The target is an Mth938-like domain-containing protein from a Gammaproteobacteria bacterium, and the binder is a nanobody. The structures here are generated by a model, and every binding effect is predicted from them rather than measured.

Target sequence: MKMALDDTGGRNVITAYEPGRVTVRERVFERSVIILPTTLHADWRVTDTRALRASDFGPLLEKPPEVVILGSGDAQLFPNPSVMTTLMDLGVGIEVMDNAAACRTYNILLAEDRHVALALIFAADAESIDPGP

Starting nanobody: QVQLQESGGGLVQPGGSLRLSCAASGDINRKTIMGWYRQAPGHQRELVAVKGYSDGTLYTESVKGRFTISRDNARKMVYLQMNSLKPEDTAVYYCNAIKRSGSLTYRDPDEYWGQGTQVTVSS

The two are predicted to dock like this:
């Protein structure tokens, strides 16, 4: 899915999304990523929402947003409640939805000049072929 | 502005304990997140623990159950009780304060860092 939006003054707008792939401005990411309006964390190694820990959001804490929009993959899947309560207790809201909805919601909040982060989880490669010797 | 001063570092044997202290001076508000990061030689600075004004607390996985962060808002102090210390805990520990904006318009928060205090865990 491509999302055509007006230029947002150099901020990290989502310009396309499809399962397994997100385009942030002109950059393509195929692995889990945290996106903020002016920076991003492309080395985010989360691949399973059910295994998500509050400490996995450590990168956000140097520039804590008001809310994180968590994309849990192709469908909405809630992380352990303790992850959500930990973030909320630090003053960081969290909302969970599928990745496509997360991208759209983030773009809306970005256009409203809100302090928002987008965290997108992409599952590890589903191909489990053993490459025998 | 905000100034941070750490104390309490030192040399300790494996299994020992240390208590780090950080005194903040200047303008700290209720949206300020305070905590500790550490940096070992040749490594990137990493989060150890942070605490919000009230109940919020987050630890990196490698220190859970061994380290306890606490905060005295009236005295503008943050502490790190470090128990069951291991050689891999050897690093310079930095106090950190992230003062979040009250602005409705997006703005990066103000970041403040102390000078660091050395913790060395060796037999």
């Amino acid at each position: 899915m491509k999302m055509a939006l007006d230029d947002t003054g150099g901020r990290n707008v989502i310009t396309a999304y499809e399962p397994g792939r997100v385009t942030v401005r002109e950059r393509v990411f195929e692995r889990s990523v945290i996106i903020l309006p002016t920076t991003l964390h492309a080395d985010w190694r989360v691949t399973d929402t059910r295994a998500l820990r509050a400490s996995d959001f450590g990168p956000l804490l140097e520039k804590p947003p008001e809310v994180v929009i968590l994309g849990s993959g192709d469908a909405q899947l809630f992380p352990n409640p303790s992850v959500m309560t930990t973030l909320m207790d630090l003053g960081v809201g969290i909302e969970v939805m599928d990745n496509a909805a997360a991208c759209r919601t983030y773009n809306i909040l970005l256009a409203e000049d809100r302090h928002v982060a987008l965290a997108l989880i992409f599952a590890a490669d589903a191909e489990s072929i053993d490459p025998g010797p | 502005q905000v100034q941070l001063q750490e104390s309490g570092g030192g040399l300790v044997q494996p299994g020992g304990s240390l208590r780090l202290s950080c005194a903040a001076s200047g303008d700290i508000n209720r949206k300020t997140i305070m905590g500790w990061y550490r940096q070992a030689p040749g490594h990137q600075r990493e989060l150890v623990a942070v605490k919000g004004y009230s109940d919020g607390t987050l630890y990196t996985e490698s220190v859970k159950g061994r380290f306890t962060i606490s905060r005295d808002n009236a005295r503008k102090m943050v502490y790190l009780q470090m128990n069951s210390l291991k050689p891999e805990d050897t690093a310079v520990y930095y106090c950190n304060a992230i003062k979040r904006s009250g602005s409705l318009t997006y703005r990066d928060p103000d970041e403040y860092w102390g000078q660091g205090t050395q913790v060395t865990v060796s037999s």

Numbering runs sequentially along each chain, with no antibody scheme. In the starting design, framework L47 and CDR2's L58 lie against a helical patch around target L61, while I33, I98 and R100 gather around target P64. Further along CDR3, Y106 reaches target D113 and H115, and D108 forms a salt bridge with target K63. Each mutant is built on and compared with the reference, meaning the best design so far.

We begin with L58F+Y59E+Y106F. L58 rests on target A54, S55, L61 and L90, Y59 grazes S55, and Y106 sits against D113 and H115. What the trio does to predicted binding is weaken it sharply. The model cannot place the mutant reliably, and no single mutation can be blamed.

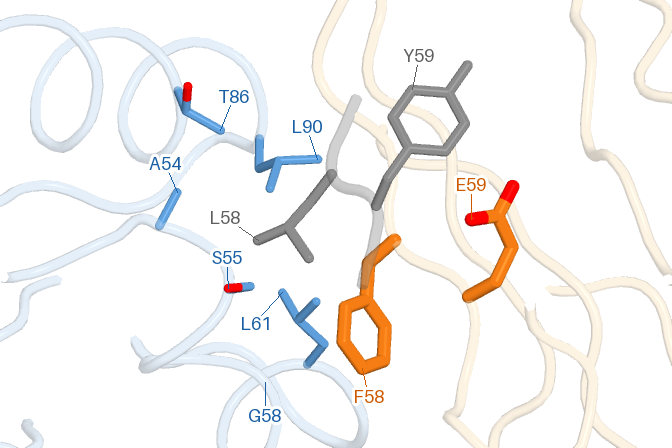
L58F and Y59E near target S55, L61 and L90, with old side chains in gray, new ones in orange and target residues in blue. In every panel, a dashed line is a polar contact in that particular model; only those that persist from model to model count as bonds in the text.

L58Y+T105F+Y106W changes two of those positions again, along with T105, which only brushes target D113. For predicted binding, the combination is strongly detrimental. No dependable pose emerges to show which larger ring, if any, is hard to accommodate.

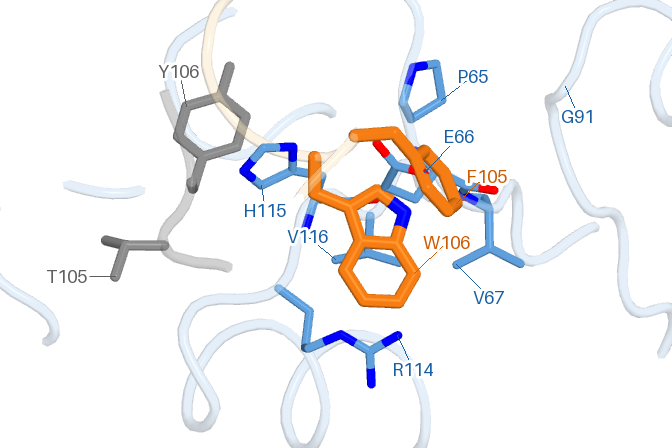
Y106W and T105F laid onto the reference pose, near target E66, V67 and H115.

I98L alters the CDR3 isoleucine that leans on target P64. Introduced into the reference, it produces a large predicted loss, and the docking becomes uncertain. Leucine is the same size but branches farther from the backbone, so shape probably matters here.

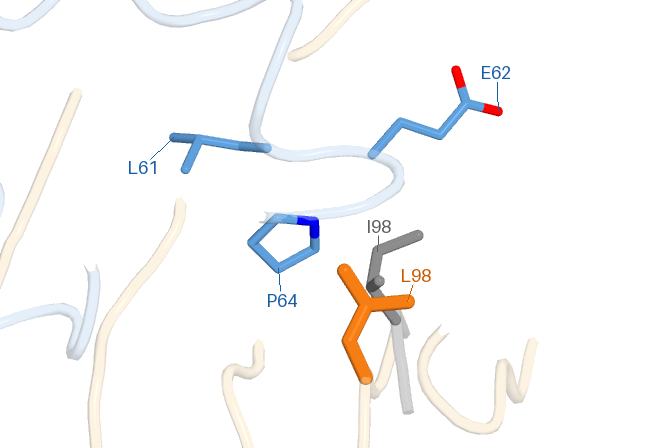
I98L beside target L61, E62 and P64.

Y106L replaces the ring lying on target D113 and H115, at a position that also makes a backbone hydrogen bond with D113. It is expected to weaken binding. Leucine keeps those contacts and adds target P37 and R114, while binder V50 settles against target L90. The longer contact list does not explain the loss.

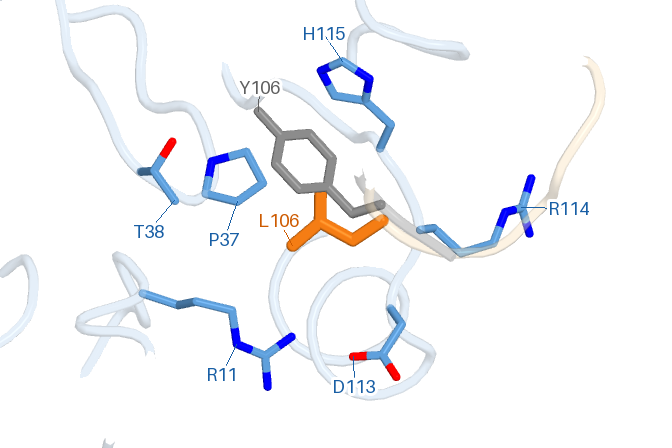
Y106L among target P37, D113, R114 and H115.

G56L adds a side chain to a CDR2 glycine whose backbone bonds to that of target D89. For modelled binding this is very detrimental, leaving no trustworthy pose. Glycine may permit a turn or a close approach that leucine cannot.

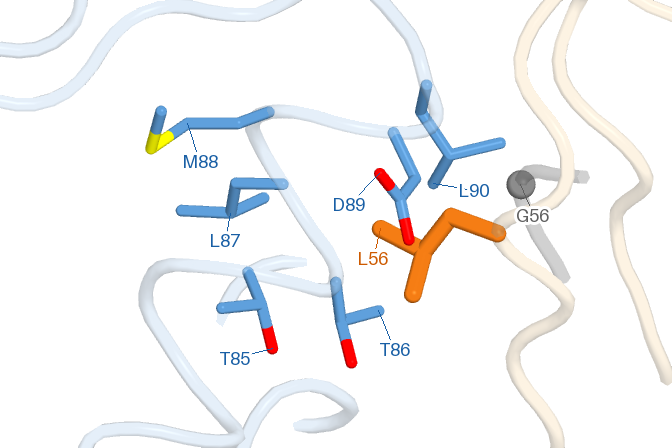
G56L laid onto the reference pose, near target T86, D89 and L90.

Next comes L58Y alone, in the patch formed by target A54, S55, L61 and L90. It produces a large loss in predicted binding, with no well-defined complex. With the rest of the binder as it stands, a long, rigid ring may not fit where leucine does.

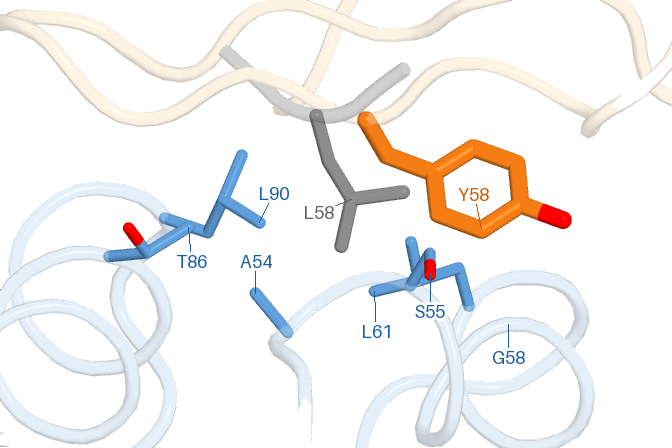
L58Y near target A54, S55, L61 and L90.

In G52I+R100K+S101H, G52 and S101 start out just touching target L90 and E66, respectively. R100 lies on target P64 and hydrogen-bonds to the backbone of P65, L90 and G91. The set weakens computed binding greatly, and the pose is unresolved. Lysine lacks arginine's broad fan of hydrogen-bond donors, though either other mutation could be responsible.

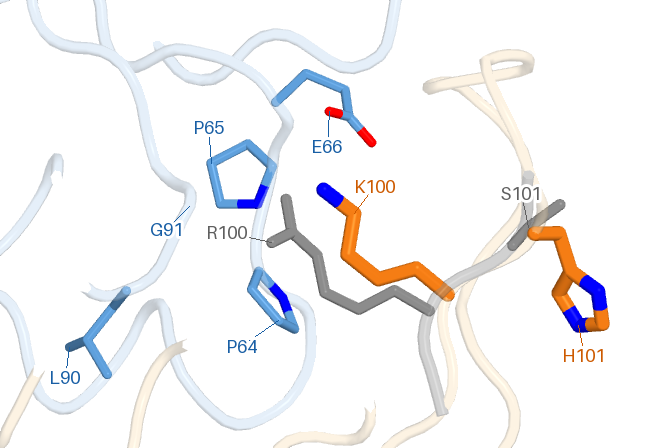
R100K and S101H laid onto the reference pose, near target P65, E66 and G91.

V50I adds one carbon to a CDR2 residue in light contact with target L61 and L90. The prediction is strongly detrimental, with no convincing placement. Light contact evidently need not mean spare room, whether against the target or within the nanobody.

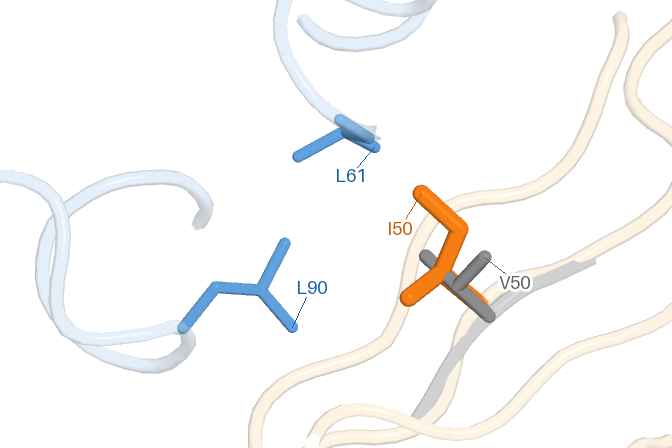
V50I laid onto the reference pose, beside target L61 and L90.

Y106A removes the ring that meets target D113 and H115. It produces essentially no net change in predicted binding. The backbone bond to D113 and the contact with H115 survive, and binder V50 again meets target L90. The ring seems dispensable in this pose, though why alanine outdoes leucine is unclear.

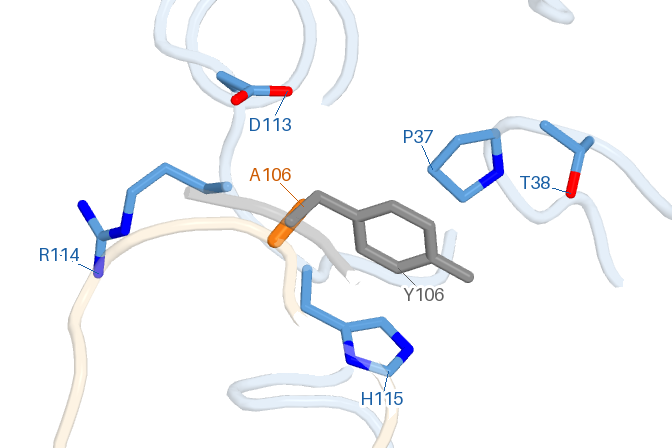
Y106A near target D113, R114 and H115.

D55Y+L58S+Y106H changes D55, which skims target D89, along with L58 on the L61 patch and Y106 beside D113 and H115. Together they are expected to weaken binding severely, and the model settles on no pose. Serine would leave little to cover the hydrophobic patch, but its effect is not isolated.

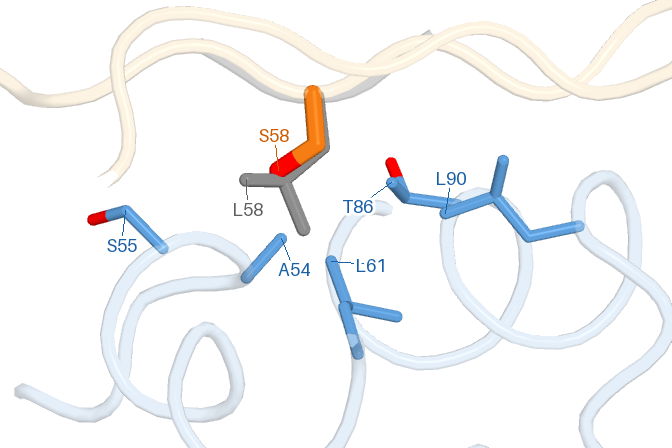
L58S laid onto the reference pose, near target S55, L61 and L90.

L104N swaps a CDR3 leucine at the fringe of target D113 and H115 for a polar residue. For predicted binding it is beneficial, and this mutant becomes the reference. Asparagine stays just as peripheral. Binder V50 gains contact with target L90, but it also does so in Y106L and Y106A, so the contacts do not explain the gain.

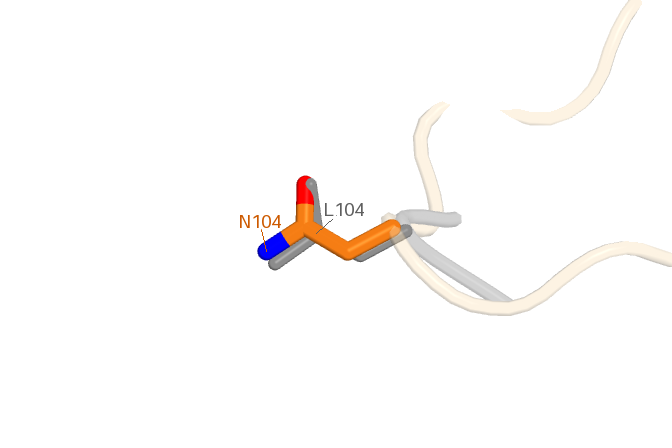
L104N, with no target residue close enough to be drawn.

Now consider I33R+L58Y+R107G. I33 rests on target P64, L58 covers A54, S55, L61, T86 and L90, and R107 grazes H115. Introduced into the reference, the trio produces a predicted gain, and all three mutations are carried forward.

The pose shifts. R33 hydrogen-bonds to the backbone of target L61 and L90 while touching P64 and L90, Y58 lies on G58 and L61, and G107 moves near E66. Framework Y37 and L47 pick up hydrogen bonds with target E62. In exchange, binder E61 loses its contact with target R53 and its bond to S55, and R100 leaves P64. No one mutation can claim the credit, but since L58Y fares badly alone in the starting design, the tyrosine probably depends on its new surroundings.

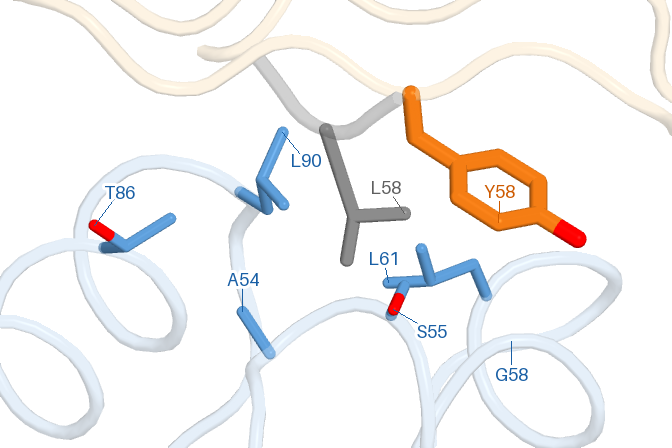
L58Y near target S55, G58, L61 and L90.

R100Y replaces the arginine that now hydrogen-bonds to the backbone of target P65, E66 and G91. What it does to computed binding is weaken it substantially. Tyrosine touches G91 and keeps that bond, but loses the others. A single hydroxyl probably cannot stand in for a guanidinium group that serves several carbonyls at once.

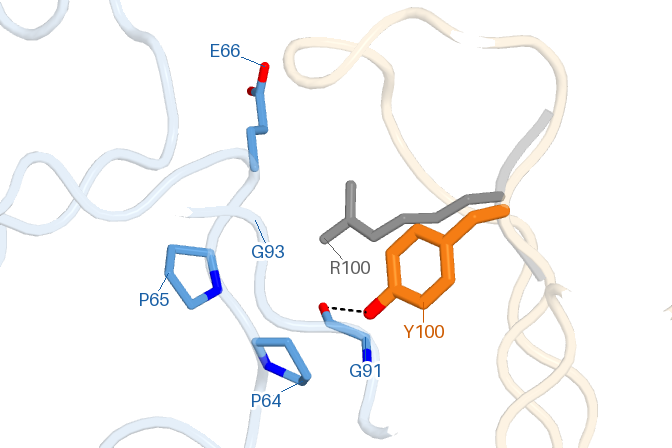
R100Y near target P65, E66 and G91.

Y106W enlarges a ring that, after the shift, lies on target V67 and E95. For predicted binding it is neutral, so tyrosine stays. Tryptophan extends to target I69 and L109 and hydrogen-bonds to E95. As before, more contact at this position does not translate into a better design.

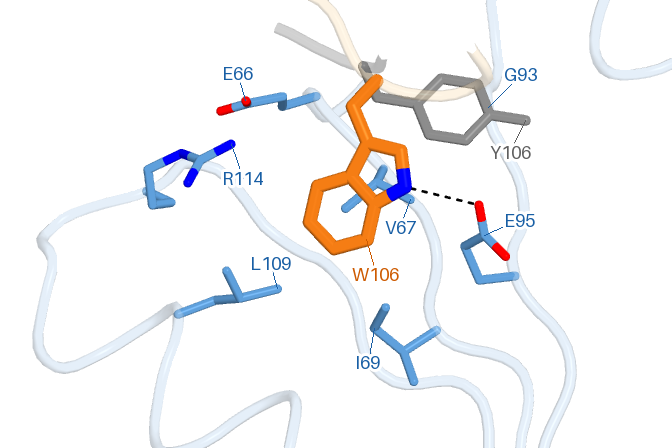
Y106W among target V67, I69, E95 and L109.

Y53R changes a CDR2 residue whose backbone hydrogen-bonds to target D89. It produces a large loss in modelled binding. Arginine keeps that link and adds bonds to the backbone of target M88 and D89, but binder R100 and D108 lose contacts with target E66. The local gain may come at the cost of CDR3's seating, or tyrosine may help shape CDR2.

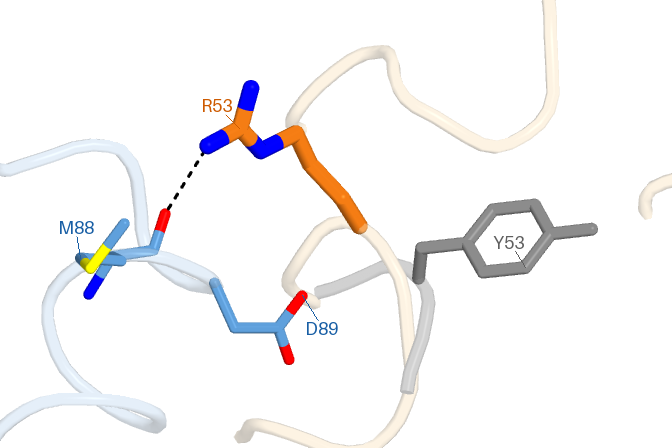
Y53R beside target M88 and D89.

T105F puts a ring on a CDR3 position that has no consistent target contact in this pose. It is predicted to strengthen binding, and the mutant becomes the reference. Phenylalanine lies across target M88, G91, V92 and G93, where the glycines leave flat backbone open to a ring. That new burial seems to outweigh the loss of R33's bond to target L90 and of contacts from R100 and D108 to target E66. The earlier poor mutant containing T105F had a different background and other mutations alongside it.

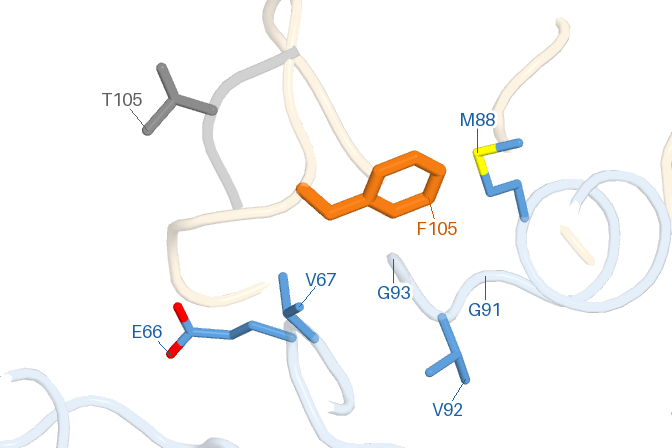
T105F near target M88, G91, V92 and G93, with the old binder laid onto the new pose.

G107A adds a methyl group to the glycine whose backbone hydrogen-bonds to target E66. For predicted binding it is detrimental, and the reference stands. Alanine makes no lasting target contact, although the backbone of binder Y106 gains a bond to target R114. Glycine probably lets the loop present its backbone to E66.

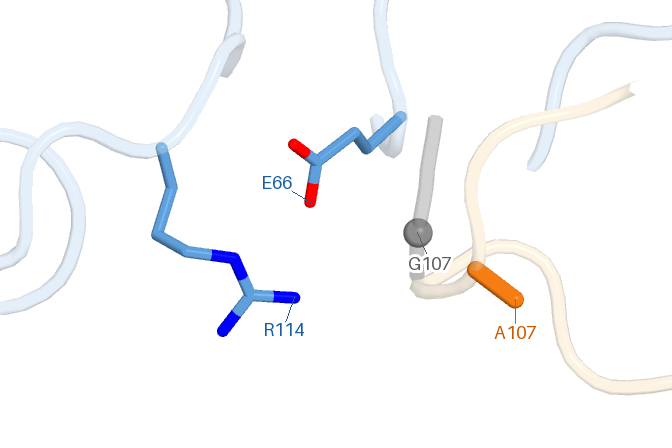
G107A near target E66 and R114.

The best design overall is therefore I33R+L58Y+L104N+T105F+R107G, with a confidently modelled interface and far better predicted binding than the start.

Final nanobody: QVQLQESGGGLVQPGGSLRLSCAASGDINRKTRMGWYRQAPGHQRELVAVKGYSDGTYYTESVKGRFTISRDNARKMVYLQMNSLKPEDTAVYYCNAIKRSGSNFYGDPDEYWGQGTQVTVSS

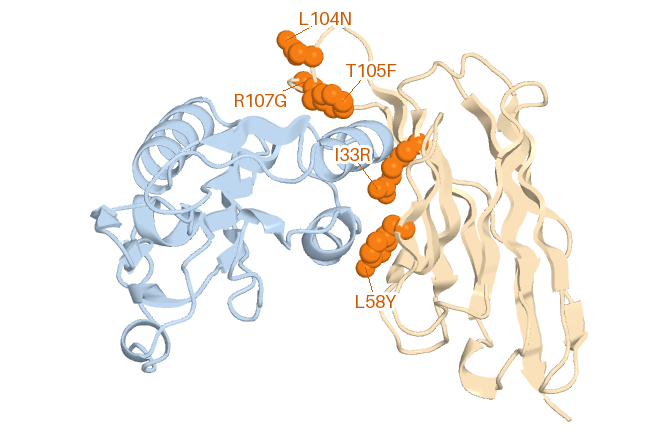
The final complex, with the target in pale blue, the binder in pale orange and side chains that differ from the start as orange spheres.

For this target, the predictions favor hydrogen bonds to exposed backbone, surrounded by closely fitted hydrophobic contacts. Arginine at binder position 100 serves target P65 and G91. The final pose also has R33 bonding to the backbone of target L61, and Y58 and L47 lying against that leucine, though R33 and Y58 only show a benefit as part of a set. Framework Y37 and L47 hold target E62, and the backbone of binder residues 53 to 56 engages target D89.

The models also prefer phenylalanine at 105 over the target's M88 and G91 to G93, isoleucine at 98 against target P64, and valine at 50 against target L90. Position 104 does better with asparagine than leucine, while 106 gains nothing from extra bulk. The changes to avoid are leucine or alanine in place of the glycines at 56 and 107, respectively, arginine at 53, tyrosine at 100, and even conservative swaps such as V50I and I98L. Those last two and G56L are tested only in the starting pose, and L58Y shows how much a prediction can depend on the rest of the design.